# Substitutions in a nanobody against a STAS domain protein

The target, a STAS domain-containing protein from Hyphomicrobiales: MPPRKPSTRGTASYDLPAVLDIKAASLLHHELSGLRGKPVSFDASQVQRLGGQCLQVLLAAVAAWKADGKAITVGTSSKGFEEGLALLGFTVETLLAQEA

The starting nanobody: QVQLVESGGGLVQAGGSLRLSCAASGFTFSDYILAWFRRAPGKEREFVAAISGDDDDTYYTDSVKGRFTISRDHAKNTVSLQMNSLRPEDTAVYYCARNRSLLPRFPTEFVSYWGQGTRVTVSA

A model of the two together, with the target as the first chain:
């Protein structure tokens, strides 16, 4: 099926899956590519584990959204998301602070 | 807190009708696709129908086209599935689901939240 236009409400939402490991990275990349063009808010409340490949995808997404001049935020976080970031040297704040 | 609560399941004879309802709370409907999935005995969950939160575009699996109608009430944050001309093969637990985003993806890995399910039994 061809992709459909996102909502006209302004901010797209995306629910991050519980396991953001190497197997999830290309799916995550593909889905974020489909949301590009609007501000985005992640719901990270279900995240239990975050791996390096998915972190790379998220860092690239933050840079891309900022290059577009569009907001990118984390709406709700989980302990698993924050701990996964911390193990890789990040906080939610430093993840979102990436520049283009 | 995201909640999806299904109702309206029951026992019905073949050829009959049922209307399922899903009350959604804890999020803004227009930001997501809501869907119905079903799980027949001994099978995996399969996509039935979906409605886009913003423009009310609808999607159906082939076996239910022309018989089932998905709709939503924007003011009440409810989504409904009208099921007509029911067949024994429609017997399943029906689940309300929220997709991860407005992208219309139907495999179960693109579902972020599930309801508890409501049982529909269609007798011969």
């Amino acid at each position: 099926m061809p992709p459909r236009k996102p909502s006209t409400r302004g901010t797209a939402s995306y629910d991050l899956p519980a396991v953001l490991d190497i197997k999830a990275a290309s799916l995550l990349h593909h889905e974020l590519s489909g949301l590009r063009g609007k501000p985005v808010s992640f719901d990270a409340s279900q995240v239990q584990r975050l791996g390096g490949q998915c972190l790379q995808v998220l860092l690239a997404a933050v840079a891309a959204w900022k290059a577009d001049g569009k907001a990118i935020t984390v709406g709700t976080s989980s302990k698993g998301f924050e701990e996964g970031l911390a193990l890789l040297g990040f906080t939610v704040e430093t993840l979102l602070a990436q520049e283009a | 807190q995201v909640q999806l609560v299904e109702s309206g399941g029951g026992l019905v004879q073949a050829g009959g009708s049922l209307r399922l309802s899903c009350a959604a709370s804890g999020f803004t409907f227009s930001d997501y696709i809501l869907a119905w999935f079903r799980r027949a005995p001994g099978k995996e969950r399969e996509f039935v129908a979906a409605i886009s939160g913003d423009d009310d575009d609808t999607y159906y699996t082939d076996s239910v086209k022309g018989r089932f109608t998905i709709s939503r009430d924007h003011a009440k944050n409810t989504v409904s599935l009208q099921m007509n001309s029911l067949r024994p093969e429609d017997t399943a637990v029906y689940y309300c689901a929220r997709n991860r985003s407005l992208l219309p993806r139907f495999p179960t890995e693109f579902v972020s939240y599930w309801g508890q399910g409501t049982r529909v039994t269609v007798s011969a």

The site spanned a target strand (Ala12 to Asp15), a helix face (Leu27, His30, Glu31, Gly34 and Leu35), and loops including the N-terminal segment and Gln46. The nanobody initially met it mostly through CDR3, the third of its binding loops.

All structures and effects on binding were computed rather than measured. Numbering is sequential along each chain, not by an antibody scheme, and residues are the nanobody's unless marked as the target's.

## Ser101Arg and Leu103Phe

Both substitutions fell in CDR3, where Ser101 rested against target Tyr14 and Leu35, and Leu103 against target Glu31, Gly34 and Leu35. From what the model said, the pair likely diminished binding. No reliable placement emerged. The larger side chains may have crowded the helix, but neither could be blamed alone.

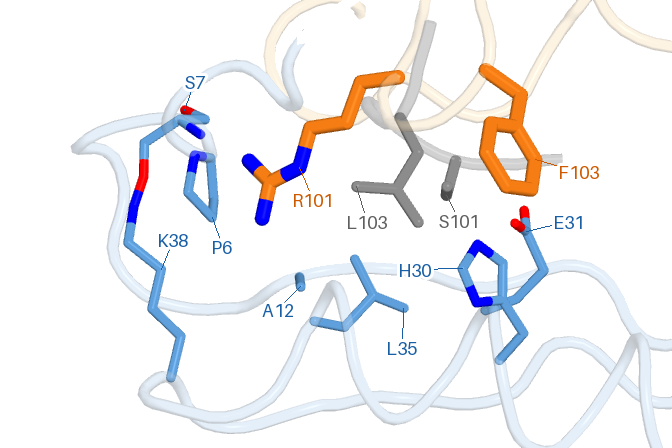
Ser101Arg and Leu103Phe overlaid on the earlier pose, with old side chains gray, new ones orange, and target Glu31, Leu35 and their neighbors blue. Dashes in these pictures mark polar contacts in a single prediction; the description keeps to bonds found in a majority of the models.

## Leu103His

Histidine replaced the leucine lying across target Glu31, Gly34 and Leu35. The variant's predicted grip on the target loosened, and its position was uncertain. Glycine leaves a shallow hollow on a helix, which probably suited an aliphatic side chain better than a polar ring.

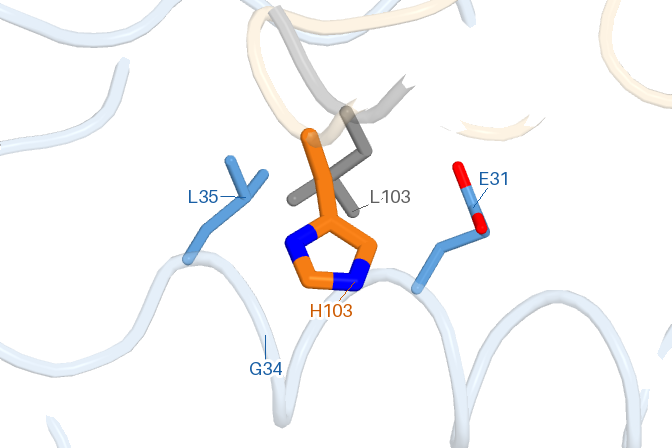
Leu103His beside target Glu31, Gly34 and Leu35.

## Ile33Asn

Ile33 in CDR1 had no consistent contact with the target. The sequence containing Ile33Asn was predicted to bind more loosely and could not be placed with confidence. Contacts did not explain this, though a hydrophobic residue here may support the nanobody's own loops.

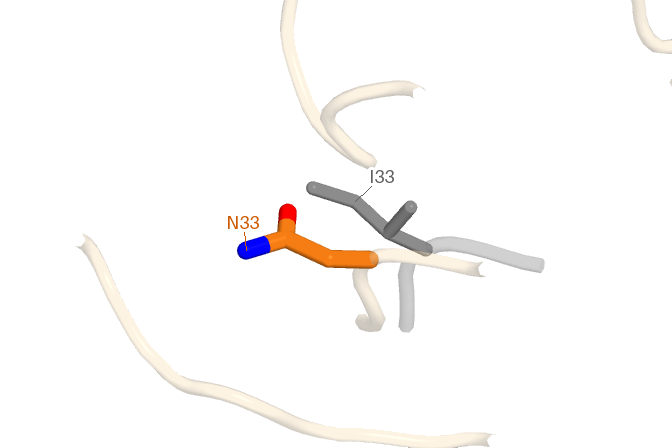
Ile33Asn, with no target residue near enough to draw.

## Tyr59Trp and Ser112Lys

Tyr59 in CDR2 made no lasting contact, while Ser112 in CDR3 hydrogen-bonded to target Asp15 and, through its backbone, to target Gln46. Per the calculations, the two substitutions appeared to compromise binding, and the complex was poorly defined. Lysine may have been too long to replace serine's close hydrogen bond, but the tryptophan could also have been responsible.

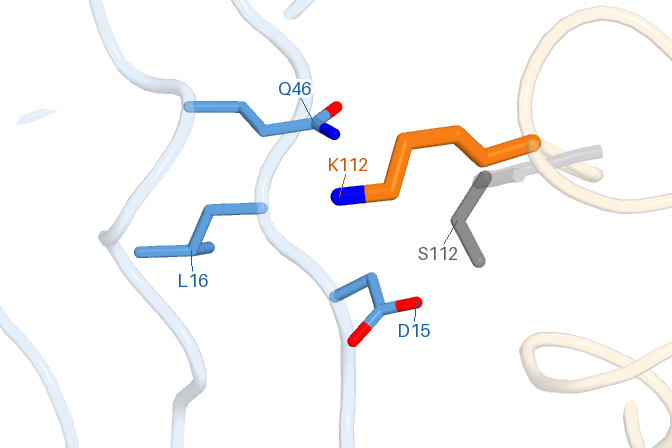
Ser112Lys beside target Asp15, Leu16 and Gln46.

## Arg105Ser

Arg105 in CDR3 formed a hydrogen bond with target His30 and a salt bridge with target Glu31. According to the model, Arg105Ser likely enhanced binding, and it replaced the starting sequence as the best design so far.

Serine hydrogen-bonded to target Glu31, and the nanobody shifted, bringing Glu109 against target Leu27. Arg98, Ser101 and Tyr113 lost contact with target Asp43, Leu35 and Ser45, respectively. The shorter side chain may have allowed a better overall seating that outweighed the lost salt bridges.

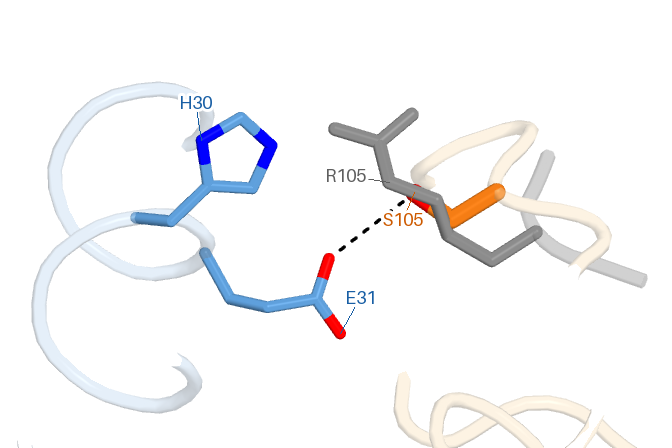
Arg105Ser beside target His30 and Glu31.

## Leu102Tyr

Leu102 in CDR3 had begun against target Ser7 but now lacked a regular partner. With Leu102Tyr, the modelled grip loosened. The tyrosine lay against target Ala12 and Leu35, and Asp31 gained a salt bridge to target Arg9, so the contacts did not account for the decline.

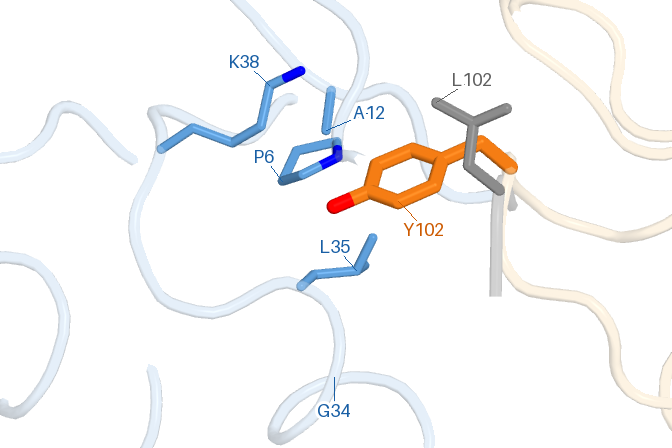
Leu102Tyr near target Pro6, Ala12, Leu35 and Lys38.

## Ile33Leu and Leu102Tyr

This design paired the same tyrosine with Ile33Leu in CDR1. Neither old residue consistently touched the target. The sequence containing both was predicted to bind more tightly and became the best design so far.

Tyr102 met target Arg9 and Leu35, Leu33 made no regular contact, and Tyr32 lost its hydrogen bond to target Asp15. Since the tyrosine alone had been unfavorable, Ile33Leu made the difference in this setting, perhaps by adjusting how the loops packed together.

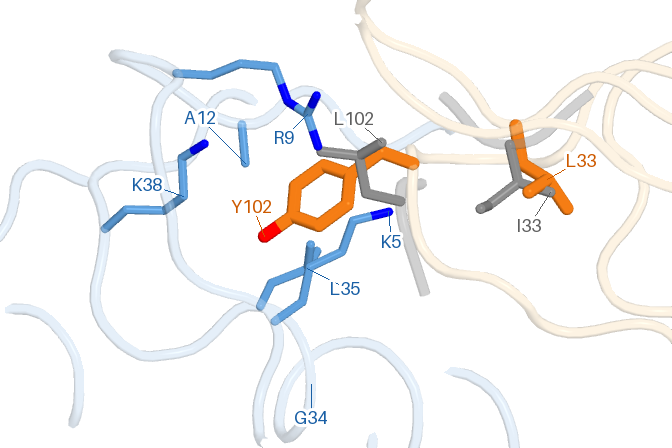
Ile33Leu and Leu102Tyr, with target Arg9, Leu35 and Lys38.

## Ser101Thr

Ser101 now touched only target Tyr14. In the predictions, Ser101Thr appeared to boost binding, and it was carried forward.

Threonine kept that contact and hydrogen-bonded to the backbone of target Ser13, while Asp31 gained a salt bridge to target Arg9. The added methyl group probably helped orient the hydroxyl toward the strand while taking little extra room.

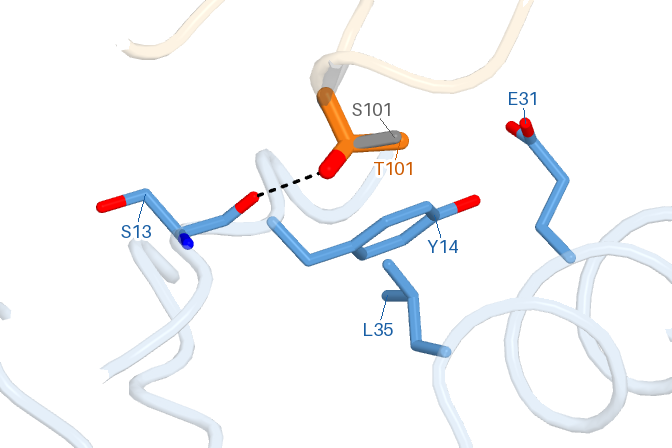
Ser101Thr among target Ser13, Tyr14, Glu31 and Leu35.

## Tyr113His

Tyr113, at the end of CDR3, leaned on target Gln46 and hydrogen-bonded to it. From what the model said, Tyr113His likely diminished binding. Histidine only grazed target Asp15, and the bridge from Asp31 to target Arg9 disappeared. The shorter side chain presumably could not reach tyrosine's partner.

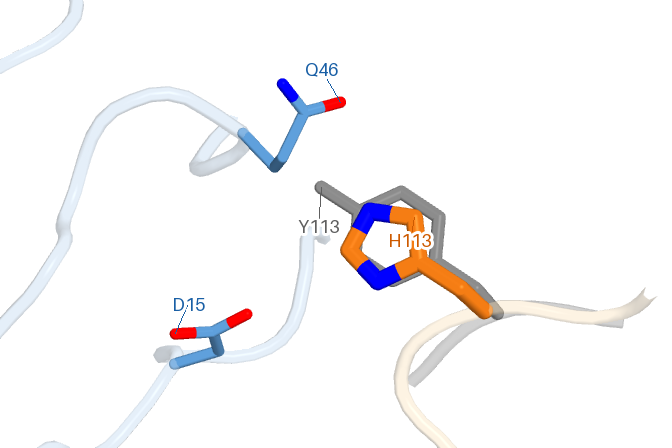
Tyr113His beside target Asp15 and Gln46.

## Tyr32Pro and Asp54Ser

Tyr32 in CDR1 rested on target Ser13, and Asp54 in CDR2 brushed target Thr8 and Arg9. The double variant's predicted grip loosened greatly, leaving no trustworthy arrangement. Proline removed an aromatic ring and may have distorted CDR1, although its effect could not be separated from the serine's.

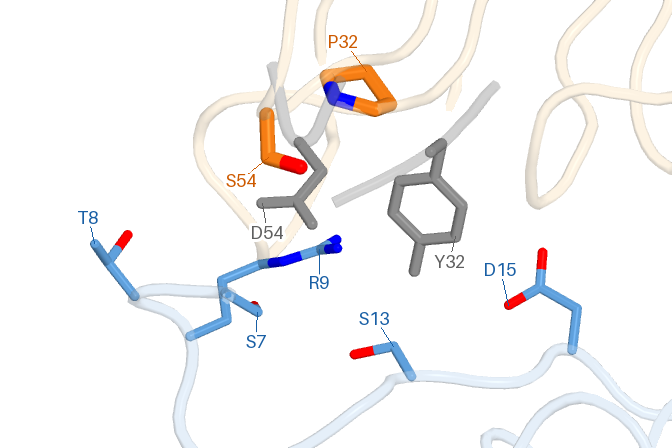
Tyr32Pro and Asp54Ser overlaid on the earlier pose, near target Thr8, Arg9 and Ser13.

## Thr101Arg

Thr101 held the backbone of target Ser13 and touched target Tyr14. The sequence containing Thr101Arg was predicted to bind far more loosely, with no dependable placement. Arginine was probably too large for the space between strand and helix, and it lacked threonine's hydroxyl.

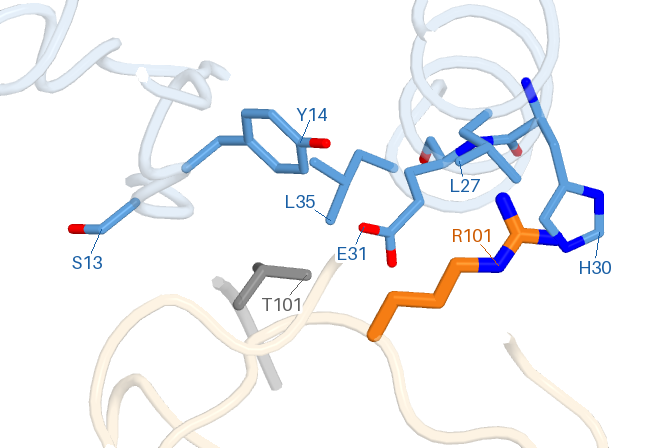
Thr101Arg overlaid on the earlier pose, among target Ser13, Tyr14, Glu31 and Leu35.

## Thr101His

Histidine replaced the same threonine beside target Ser13 and Tyr14. Per the model, Thr101His appeared to compromise binding severely, and the geometry was again uncertain. A rigid ring seemed no easier to accommodate here than a long chain.

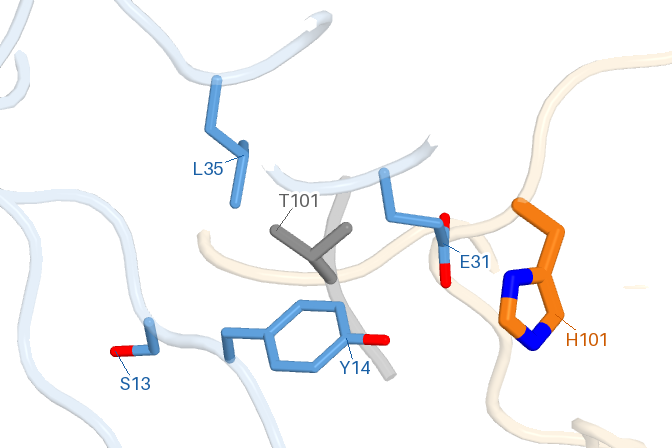
Thr101His overlaid on the earlier pose, among target Ser13, Tyr14, Glu31 and Leu35.

## Asp31Asn

Asp31 in CDR1 lay against target Arg9 in a salt bridge. The model indicated that Asp31Asn likely enhanced binding, making this the best design so far.

Asparagine only skimmed target Thr11 and Ser13, but CDR2 gained contacts. Ser52 met target Pro6, and Asp54 hydrogen-bonded to the backbones of target Ser7 and Arg9. Releasing the salt bridge may have let the target's N-terminal segment settle along CDR2.

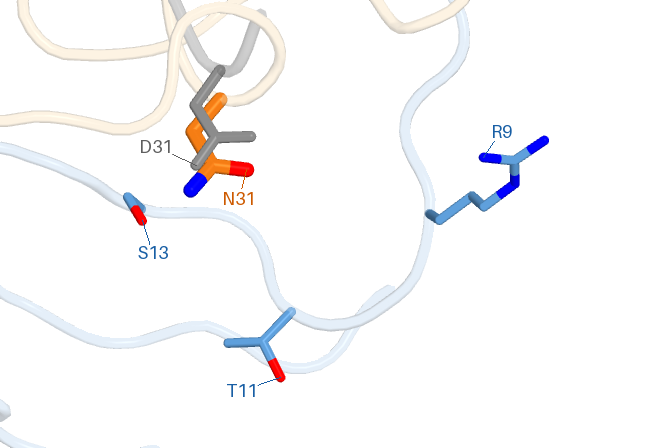
Asp31Asn near target Arg9, Thr11 and Ser13.

## Arg98Asn

Arg98, at the base of CDR3, formed a salt bridge with target Asp15. The computed grip of the Arg98Asn variant loosened sharply, and no convincing complex emerged. Short, neutral asparagine presumably offered neither the reach nor the charge to pair with that aspartate.

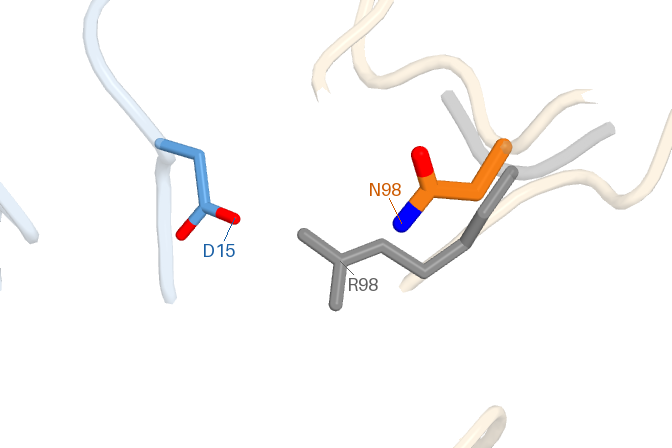
Arg98Asn beside target Asp15.

## Pro104Leu

Pro104 in CDR3 nestled against target Pro3, Lys5 and Pro6. The sequence containing Pro104Leu was predicted to bind much more loosely.

Leucine touched target Arg4 instead. Tyr59 and Tyr102 found new contacts on the N-terminal segment, but Ser52 and Asp54 lost their hold on target Pro6, Ser7 and Thr8. Proline's compact, rigid ring had likely helped align that segment with CDR2.

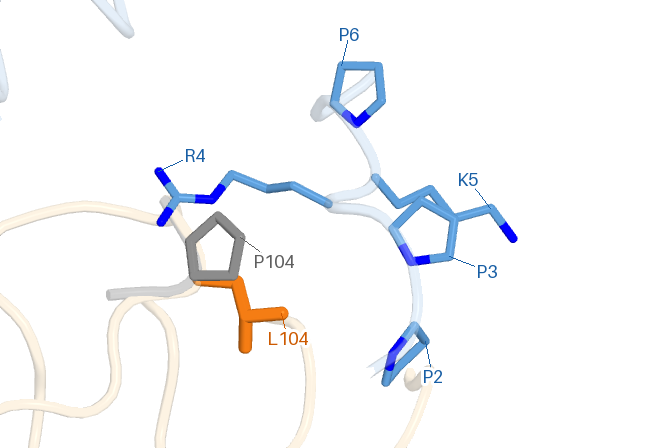
Pro104Leu beside target Pro2 through Pro6.

## Thr101His in the Asn31 background

With Asn31 present, Thr101 touched target Leu35 as well as target Ser13 and Tyr14. Per the calculations, Thr101His again appeared to compromise binding severely.

Histidine lay among target Tyr14, Glu31 and Leu35 and hydrogen-bonded to the glutamate, but the bond to the strand backbone was gone. Leu103 lost target Glu31, while Pro104 and Phe106 lost target Pro3, suggesting that the ring fitted only by displacing its neighbors.

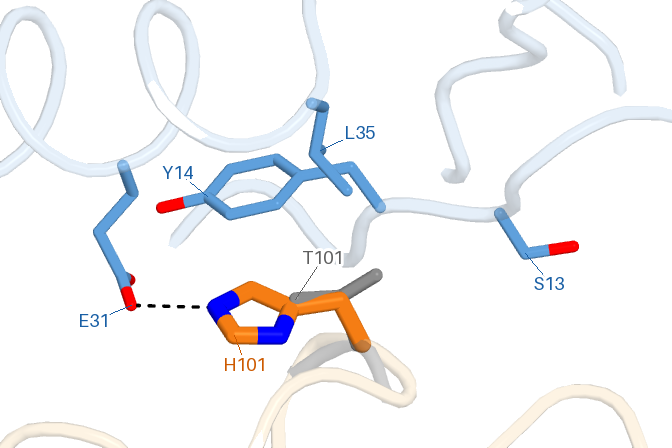
Thr101His among target Ser13, Tyr14, Glu31 and Leu35.

## Tyr32Asn

Tyr32 still lay against target Ser13. From what the model said, Tyr32Asn likely diminished binding greatly, and the variant's position was unclear. The modest contact hardly explained so large a loss, so the ring may also have supported the shape of CDR1.

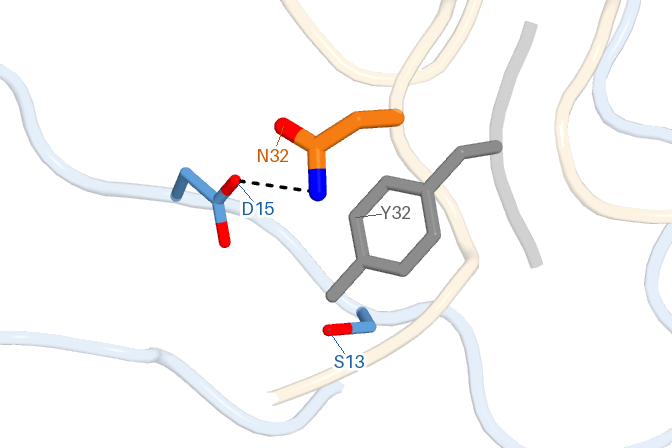
Tyr32Asn near target Ser13 and Asp15.

## Tyr102Thr

Tyr102 now reached target Pro6 and Thr8 on one side and target Leu35 and Lys38 on the other. With Tyr102Thr, the predicted grip loosened greatly.

Threonine touched only target Ser13, and the nanobody shifted. Arg100 gained a hydrogen bond to the backbone of target Asp15, but CDR2 lost contacts with target Pro6, Ser7 and Thr8. In this background, the large ring probably tied the N-terminal segment to the end of the helix.

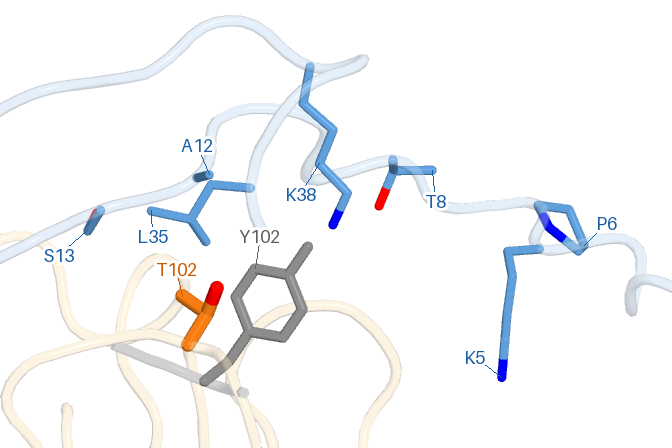
Tyr102Thr among target Pro6, Thr8, Ser13, Leu35 and Lys38.

## Pro104Thr

Threonine replaced the proline seated on target Pro3, Lys5 and Pro6. This sequence was predicted to bind more loosely. Thr104 scarcely reached target Arg4, Tyr59 lost target Pro3 and Arg4, and Phe106 lost target Pro3. As with leucine, the likely cost was the loss of proline's shape and rigidity.

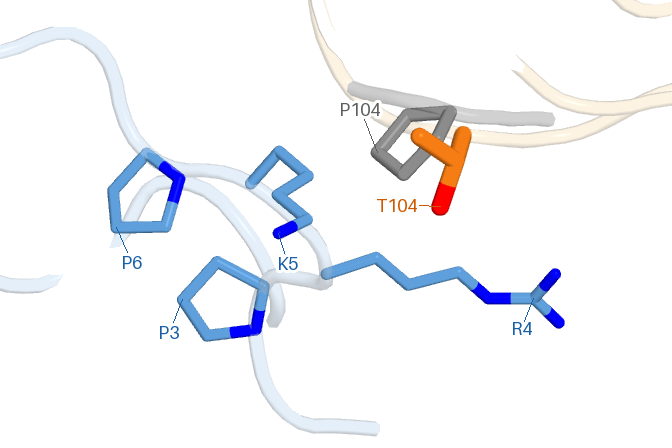
Pro104Thr beside target Pro3 through Pro6.

## The final design

The best design overall carried Asp31Asn, Ile33Leu, Ser101Thr, Leu102Tyr and Arg105Ser. It was predicted to bind far better than the starting nanobody, with a confidently modelled interface.

Its sequence: QVQLVESGGGLVQAGGSLRLSCAASGFTFSNYLLAWFRRAPGKEREFVAAISGDDDDTYYTDSVKGRFTISRDHAKNTVSLQMNSLRPEDTAVYYCARNRTYLPSFPTEFVSYWGQGTRVTVSA

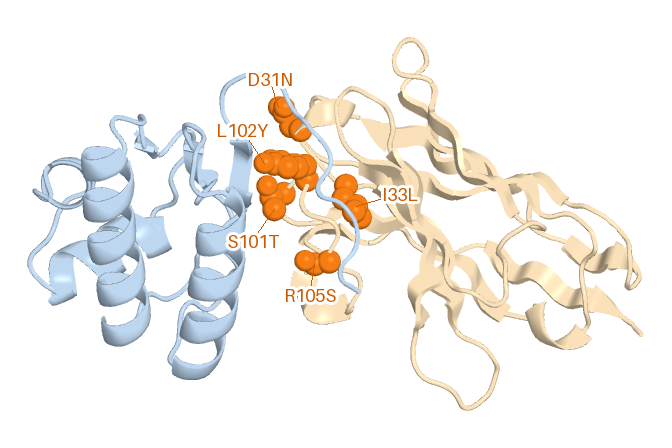
The final complex, with the target pale blue, the nanobody pale orange and the substituted side chains as orange spheres.

## What this target wants from a binder

The predictions favored a CDR3 that held both strand and helix. Along the strand, Arg98 supplied a positive charge for target Asp15, which also hydrogen-bonded to Ser112 and the backbone of Arg100. Position 101 did best with threonine's small size and hydroxyl, while tyrosines at 32 and 113 reached target Ser13 and Gln46. On the helix, hydrophobic Leu103 and Phe110 provided much of the packing, though Phe110 was never varied, and serine was preferred to arginine at 105.

The target's N-terminal segment was best held by rigid Pro104, aromatic Tyr102 and the contacts of CDR2, with neutral asparagine at 31. Tyr102 was favored only in designs that also had Leu33.

The predictions argued against bulk at 101, asparagine at 33, histidine at 103 or 113, and giving up Tyr32, Arg98 or Pro104. They did not favor keeping every salt bridge: those made by positions 31 and 105 were better surrendered, whereas the one to target Asp15 appeared worth protecting.